Scientist: What is the target, and where does the binder sit?

Colleague: It is an IrrE N-terminal-like domain-containing protein, possibly just one domain of it. The binder is a nanobody, modelled against a mostly helical site. All structures and outcomes here are computed predictions, not measurements.

Scientist: Numbering runs sequentially along each chain, with no antibody scheme. The target is: MNDLLEYLMNYALEAGIGVIYDATLPSNAPSVSYAKSRIIIFNGNWARRFESPFILAHEIGHIVLQHRCSSLAAPTIKIKMEHEADVFATKIIWNYSTLIGVEYDNVCSFMQAFEIPNRMFETVRKLMRAC

The starting nanobody is: DVQLVESGGGLVNPGGSLRLSCAASGRTVSSSNMGWFRQAPGKEREFVVAILRGGFTIDAVSLEGRFTISRDNAKNTVYLQINSLRPEDTAVYYCASAPASRGGYVVDPNGYDYWGQGTLVTVSS

Predicted complex (target, then binder):
């Protein structure tokens, strides 16, 4: 059982976000969020299970940040929204680590412990310095 | 009765910095969602930054990290640090409060139930 994944599921519940766990999806199908209805279709069959907490946090970010983007939106807007959701995911997982009282002495140890994607290195570095 | 009192606004030069304060009474800032919004003349109120209970912060990425929220739980006060000020930052800045509830609506002005009176920040051109 993954305590971070449970924390994120509870966060979504408290935030009025419905999470539909669908283990019938292809193992490479992305999870999807619908910001207007506040629903996440979460892929319960994701091939790289260690990525699941960050993926869920990322989709929660789309909903909390009200990322409502039509298929007609420019690609640069979509890229910006994806980055914003990644930053949200990194921050909420960082906050989780402080809530459970675990301290990390360097960026890499935190990222490895919570399976934070390498592309978030600078975000984590800024978070650790602000503390 | 919840009251939020902003202070620290004024006239500043471009490139300067300013710290706004929001003193709260009737609601504990450390157990609440606290947010900063701004409104320029003729525009809708715009989300700037928020801090949730537990210290988790959300900021508007369009503001390029120039706006930082912090809080002092002993003084029941939140702060907005504004760096690298630009003329387009000229606005009335509002502090807002919401109970720590299940609403993940911190970027939405309608997600907040109490508002301060605002403090004017003017950046000279």
């Amino acid at each position: 059982m993954n305590d971070l994944l449970e924390y994120l599921m509870n966060y979504a519940l408290e935030a009025g976000i419905g999470v539909i766990y669908d283990a019938t999806l292809p193992s490479n199908a992305p999870s999807v969020s619908y910001a207007k209805s506040r629903i996440i279709i979460f892929n319960g069959n994701w091939a790289r299970r260690f990525e699941s907490p960050f993926i869920l946090a990322h989709e929660i970010g789309h909903i909390v940040l009200q990322h409502r983007c039509s298929s007609l939106a420019a690609p640069t807007i979509k890229i910006k929204m994806e980055h914003e959701a990644d930053v949200f995911a990194t921050k909420i997982i960082w906050n989780y680590s402080t809530l459970i009282g675990v301290e990390y002495d360097n960026v890499c140890s935190f990222m490895q412990a919570f399976e934070i994607p390498n592309r978030m290195f600078e975000t984590v570095r800024k978070l650790m310095r602000a503390c | 009765d919840v009251q939020l009192v902003e202070s620290g606004g004024g006239l500043v030069n471009p490139g300067g910095s300013l710290r706004l304060s929001c003193a709260a009474s009737g609601r504990t800032v450390s157990s609440s969602n606290m947010g900063w919004f701004r409104q320029a003349p003729g525009k809708e109120r715009e989300f700037v930054v928020a801090i949730l209970r537990g210290g988790f912060t959300i900021d508007a990425v369009s503001l390029e990290g120039r706006f930082t929220i912090s809080r002092d739980n002993a003084k029941n006060t939140v702060y907005l640090q504004i760096n690298s000020l630009r003329p387009e930052d000229t606005a009335v800045y509002y502090c807002a409060s919401a109970p720590a509830s299940r609403g993940g609506y911190v970027v939405d002005p309608n997600g907040y139930d109490y508002w301060g009176q605002g403090t004017l920040v003017t950046v000279s051109s």

Which parts meet?

Colleague: The binder's CDR2 lies against the target's F88, K91, I92 and N95 and reaches E14. CDR3 meets target R38, L65 and Q66, and framework V61 rests on target E84.

Scientist: Substitutions are all in the binder, each made on the current lead. Is G104A, in CDR3, harmful or helpful?

Colleague: Very harmful, the predictions say. The glycine only grazes target A15, R38 and V64, yet with alanine no reliable complex emerges. Perhaps the loop needs a backbone shape that glycine adopts most easily.

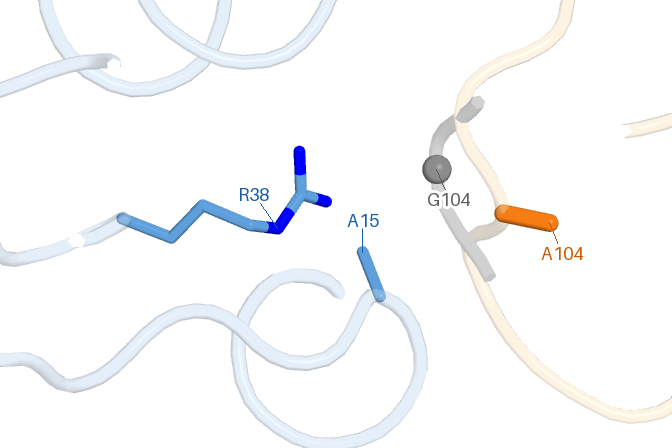
G104A laid onto the earlier pose near target A15 and R38, with the old side chain gray, the new one orange and target residues blue. The close-ups each come from a single predicted structure, whose polar contacts are dashed; some don't hold up in repeat predictions, and the text doesn't count them.

Scientist: Does I58W, in CDR2, improve binding?

Colleague: Yes, predicted binding improves. Isoleucine packs only against target F88, whereas tryptophan spans L65, V87, F88 and K91. Its broad ring plausibly covers more of this largely nonpolar patch. The backbones of binder F56 and G103 also gain hydrogen bonds to target N95 and Y11, respectively. This becomes the current lead.

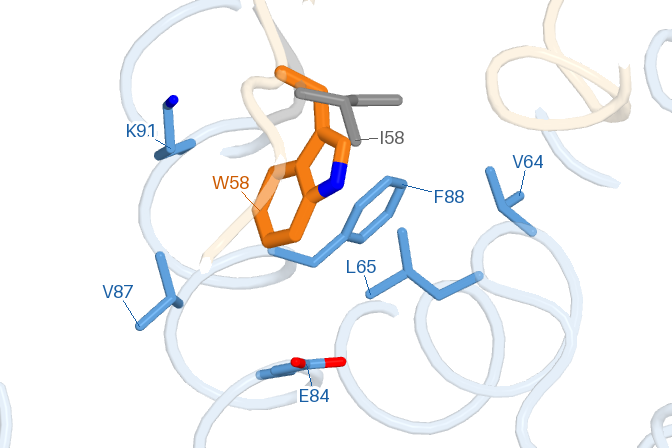
I58W among target V64, L65, E84, V87, F88 and K91.

Scientist: Does A100Y, in CDR3, confer improved recognition?

Colleague: Yes, modelled recognition improves. Alanine brushes target E14, and tyrosine merely brushes E14 and A15, so the benefit may be indirect. Binder R53 now packs against target Y11 and E14, and binder S101 forms a backbone-to-backbone hydrogen bond with E14. The bonds gained in the previous trial disappear, as does one from binder T57 to target K91. The current lead is now I58W+A100Y.

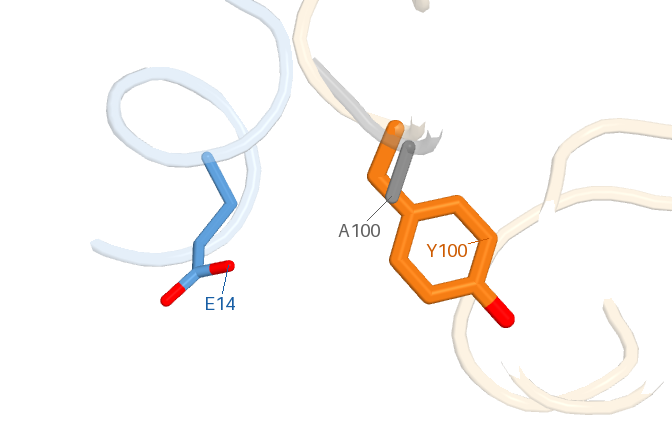
A100Y near target E14, with the old binder laid onto the new pose.

Scientist: How would F56W, in CDR2, change the interaction?

Colleague: It would weaken it greatly, by prediction. Phenylalanine nestles against target F88, K91, I92 and N95, while tryptophan yields no dependable pose. I infer that this spot is too snug for the larger ring.

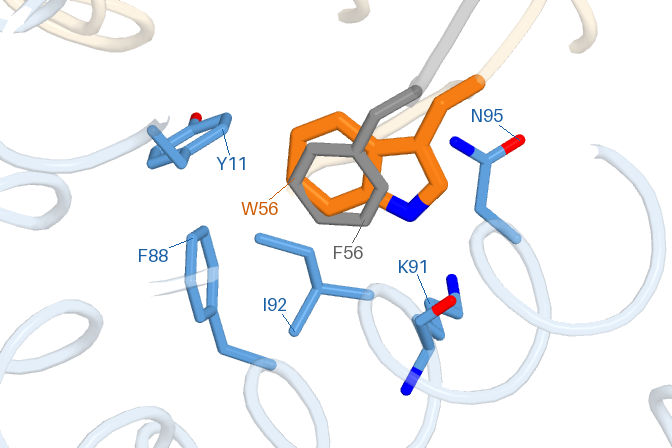
F56W beside target Y11, F88, K91, I92 and N95.

Scientist: Is S101D, in CDR3, harmful or helpful?

Colleague: Strongly harmful in the model. Serine's backbone bond to target E14 gives way to glancing contact with E14 and A15. Binder R53 loses its packing and binder G103 its backbone bond to A15, though binder D108 gains a bond to target Q66. Aspartate's negative charge may sit badly near E14.

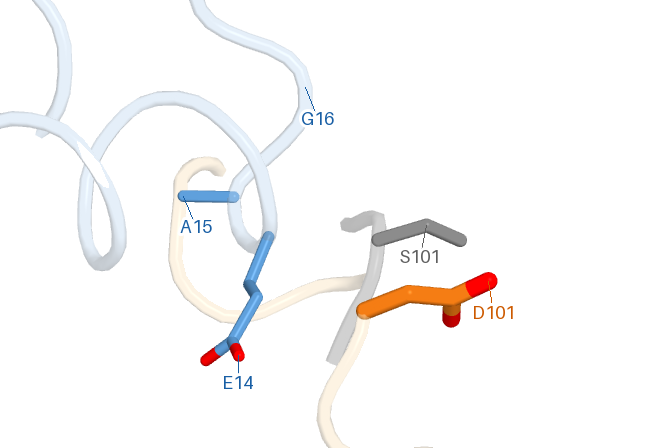
S101D beside target E14, A15 and G16.

Scientist: Does S101Y improve binding?

Colleague: No, it makes predicted binding worse. Tyrosine also only skims target E14 and A15, and the same S101, R53 and G103 contacts go. Binder L52, F56 and Y100 pick up contacts with target Y11, N95 and E14, respectively, without making up the loss. So charge cannot be the whole story here.

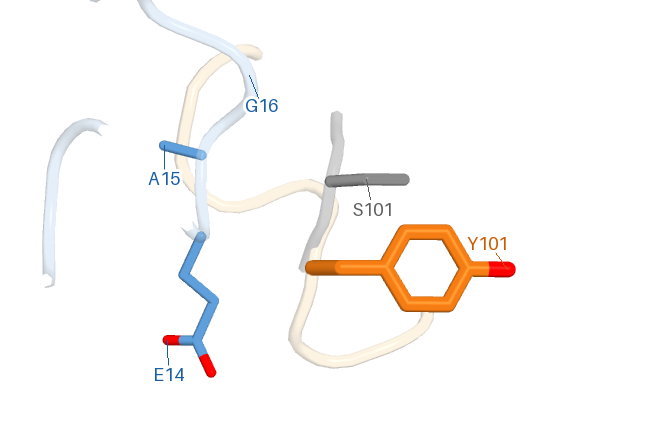
S101Y beside target E14, A15 and G16.

Scientist: Does S101L confer improved recognition?

Colleague: No, computed recognition worsens sharply. Where serine lets the backbone bond to target E14, leucine gives no trustworthy docking. A branched, greasy side chain may fit this polar spot poorly, but there are no contacts to check that against.

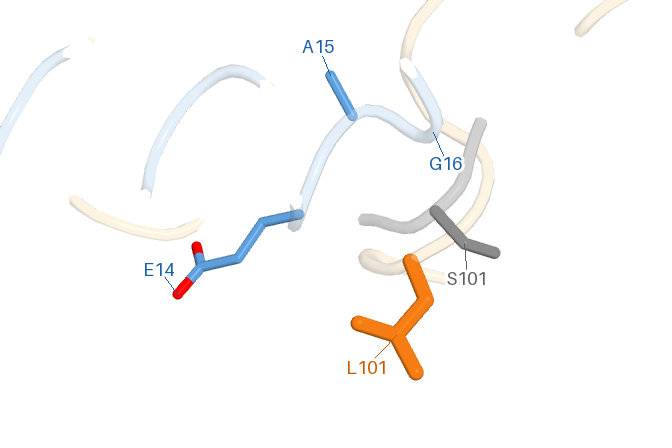
S101L beside target E14, A15 and G16.

Scientist: How would Y105R, in CDR3, change the interaction?

Colleague: It is expected to weaken it severely. Tyrosine packs against target R38. Arginine does too, but brings positive charge next to positive charge, so repulsion is a likely cause. Binder R53 also slips off target Y11, and S101 loses its backbone bond.

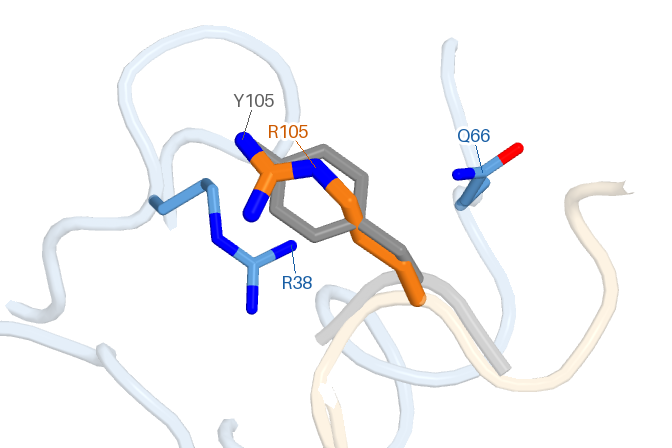
Y105R near target R38 and Q66.

Scientist: Is W58V, in CDR2, harmful or helpful?

Colleague: Markedly harmful, as modelled. Valine keeps target F88 but gives up L65, V87 and K91. Binder F56 gains packing on target Y11 and binder T57 bonds to K91, but R53's packing and S101's bond vanish. Like the isoleucine, valine seems too small to cover the patch.

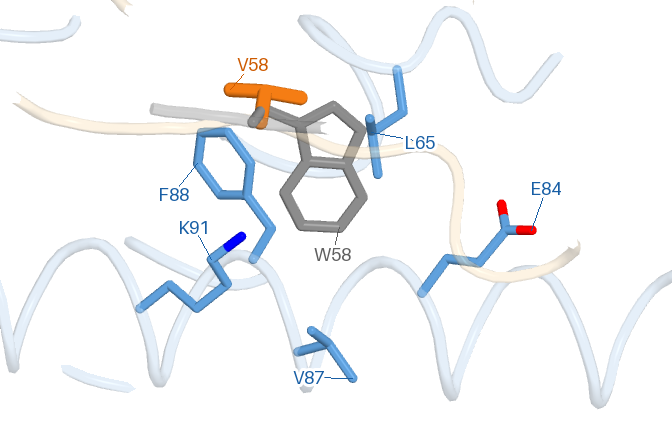
W58V among target L65, E84, V87, F88 and K91.

Scientist: Does G104F, in CDR3, improve binding?

Colleague: No, the prediction is weaker binding. In the current lead, glycine's backbone hydrogen-bonds to target A15, R38 and Q66. Phenylalanine keeps only the R38 bond. Binder Y105 finds target A35, I63 and Q66, but the S101 and G103 backbone bonds break and R53 leaves target Y11. A side chain here probably displaces the loop.

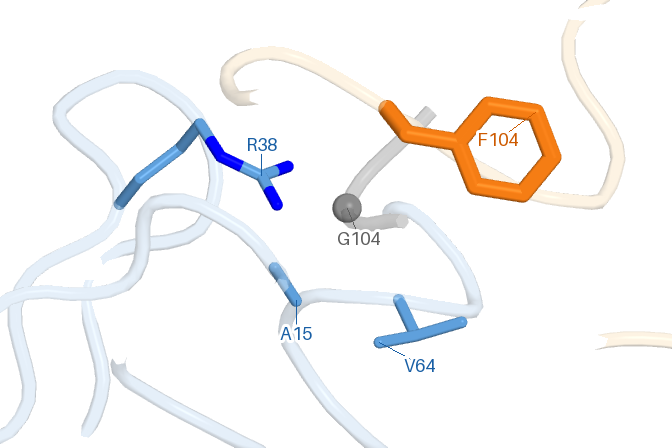
G104F near target A15, R38 and V64.

Scientist: Does R53Y, in CDR2, confer improved recognition?

Colleague: No, predicted recognition is far worse. Arginine lies against target Y11 and E14, where its long, positively charged side chain should suit both ring and acid. Tyrosine holds no lasting contact. Binder G54, S101 and G103 lose their backbone bonds, although T57 gains one to target K91.

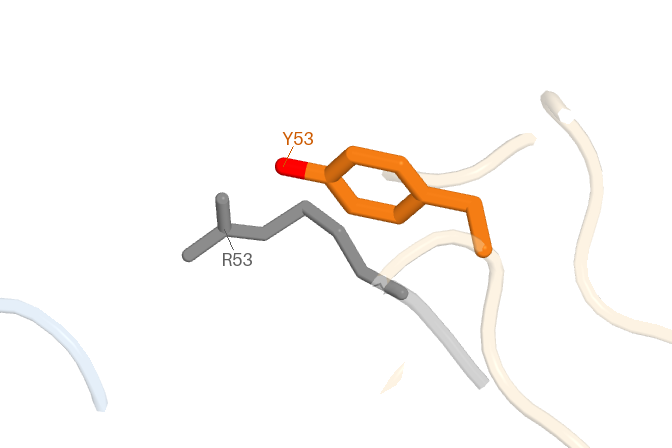
R53Y with the old binder laid onto the new pose, and no target residue close enough to draw.

Scientist: How would G54S, in CDR2, change the interaction?

Colleague: It would weaken it drastically, according to the model. Glycine's backbone hydrogen-bonds to target N95, and with serine no convincing complex forms. The turn may need glycine's flexibility, or simply lack room for a side chain.

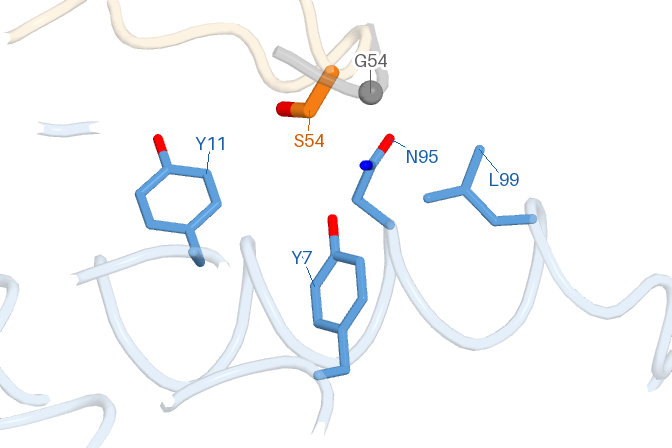
G54S laid onto the earlier pose near target Y7, Y11, N95 and L99.

Scientist: Is S101T, in CDR3, harmful or helpful?

Colleague: Harmful, going by the prediction. Threonine retains a hydroxyl, yet trades the backbone bond to target E14 for light contact with E14, A15 and G16. Binder D108 gains packing against target Q66. Even an added methyl branch may nudge the backbone out of line.

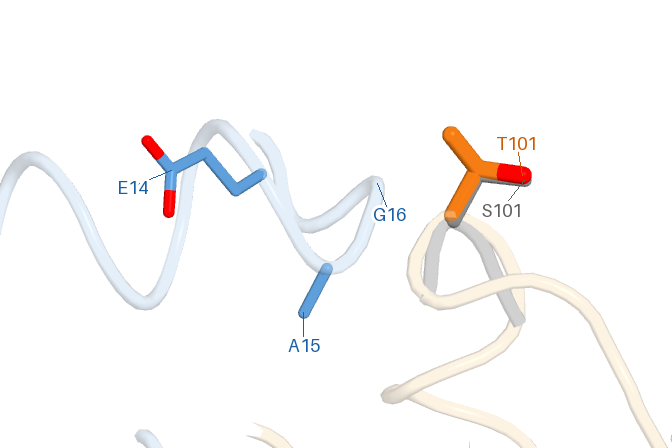
S101T beside target E14, A15 and G16.

Scientist: Does S101G improve binding?

Colleague: No, it makes modelled binding much worse. Glycine hardly reaches target E14, and the backbone bond goes, along with R53's packing and G103's bond. New contacts from binder V106 and D108 to target V64 and Q66 don't compensate. Since smaller and larger residues both fare worse, serine probably sets the local loop shape in a way the others cannot.

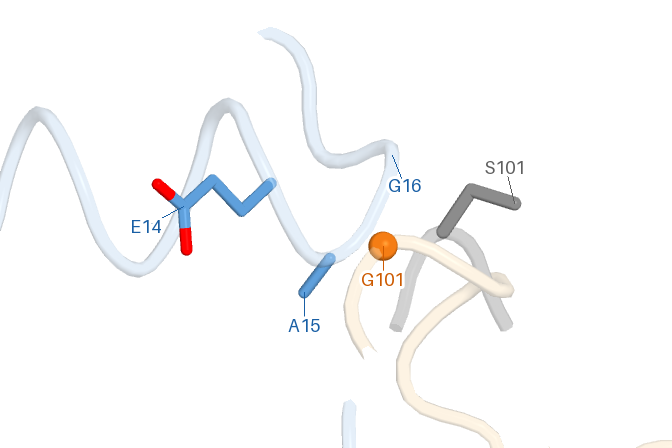
S101G beside target E14, A15 and G16.

Scientist: Does G104Y, in CDR3, confer improved recognition?

Colleague: No, recognition is predicted to worsen greatly. Like phenylalanine, tyrosine keeps the backbone bond to target R38, drops those to A15 and Q66, and costs the same neighbouring contacts. Binder Y105 shifts toward target A35 and K36. The contacts don't explain why it fares worse than phenylalanine, but every side chain tried here is unfavorable.

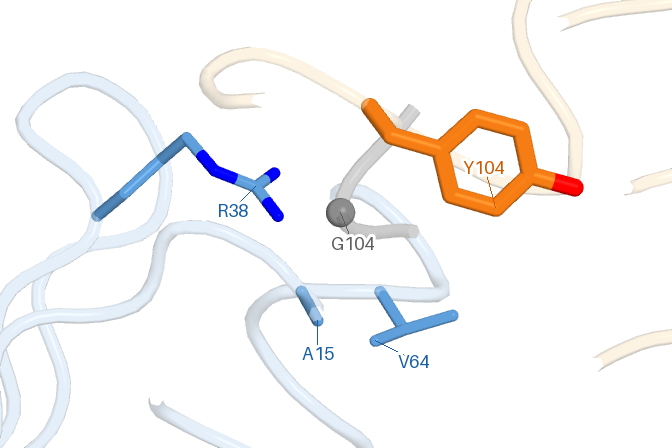
G104Y near target A15, R38 and V64.

Scientist: How would R53T, in CDR2, change the interaction?

Colleague: The computed interaction would be far weaker. Threonine makes no stable contact in place of arginine's packing on target Y11 and E14. Binder S101, G103 and G104 lose their backbone bonds to E14 or A15, while D108 gains a bond to target Q66. Together with the tyrosine trial, this suggests arginine helps hold CDR3 in position.

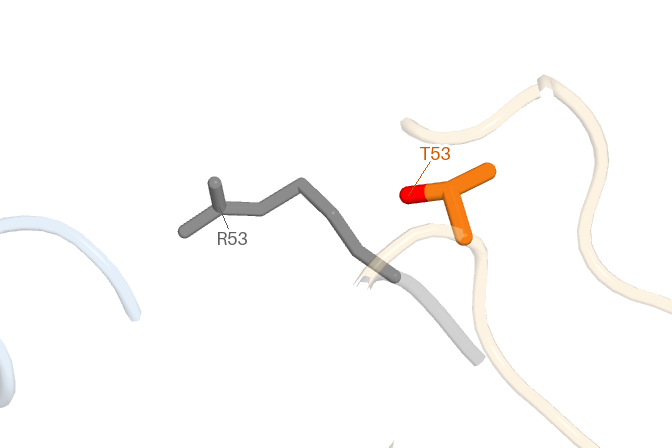
R53T with the old binder laid onto the new pose, and no target residue close enough to draw.

Scientist: Is D59E, in CDR2, harmful or helpful?

Colleague: Neither, apparently, as predicted binding is about the same. Aspartate forms a salt bridge with target K91, while the longer glutamate has no persistent contact. S101's backbone bond goes too. So neither link seems indispensable, and losing that bond cannot alone explain the results at 101. The current lead stays.

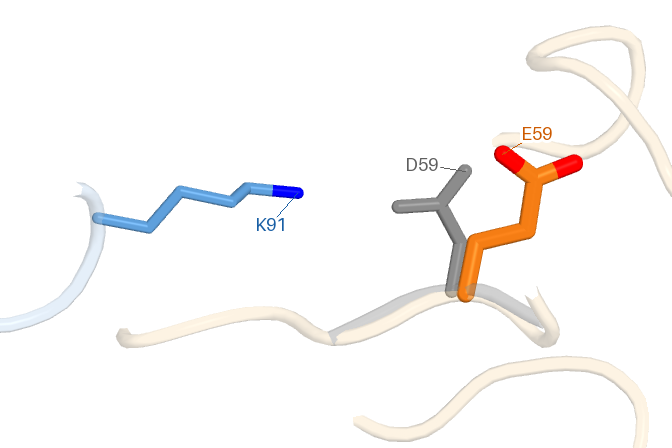
D59E near target K91.

Scientist: Which design is best overall?

Colleague: I58W+A100Y, which is predicted to bind far better than the start, with moderate confidence in its interface. Its sequence is: DVQLVESGGGLVNPGGSLRLSCAASGRTVSSSNMGWFRQAPGKEREFVVAILRGGFTWDAVSLEGRFTISRDNAKNTVYLQINSLRPEDTAVYYCASAPYSRGGYVVDPNGYDYWGQGTLVTVSS

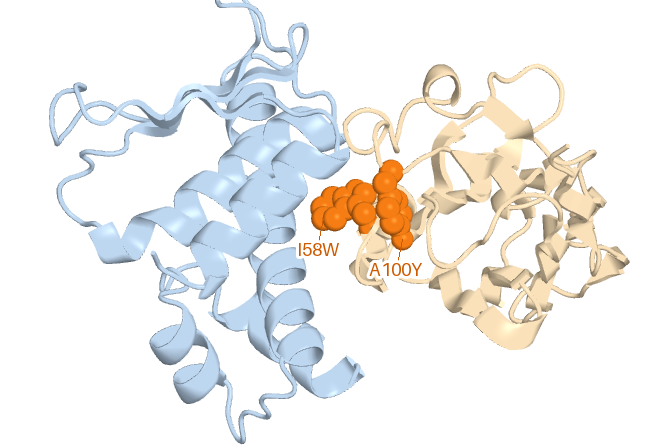
The whole final complex, with the target pale blue, the binder pale orange and the side chains changed by I58W+A100Y as orange spheres.

Scientist: What does this target want from a binder?

Colleague: In CDR2, the predictions favor a broad aromatic at 58 covering target L65, V87, F88 and K91, with phenylalanine beside it at 56. They favor arginine at 53 against target Y11 and E14, and glycine at 54 by N95. Position 59 accepts either acidic residue.

In CDR3, they favor tyrosine at 100, serine at 101 and glycine at 104, apparently letting the backbone pair with target E14 and A15, plus tyrosine at 105 against R38. They argue against a small side chain at 58, tryptophan at 56, replacing R53, S101 or either of those glycines, and placing positive charge beside the target's R38.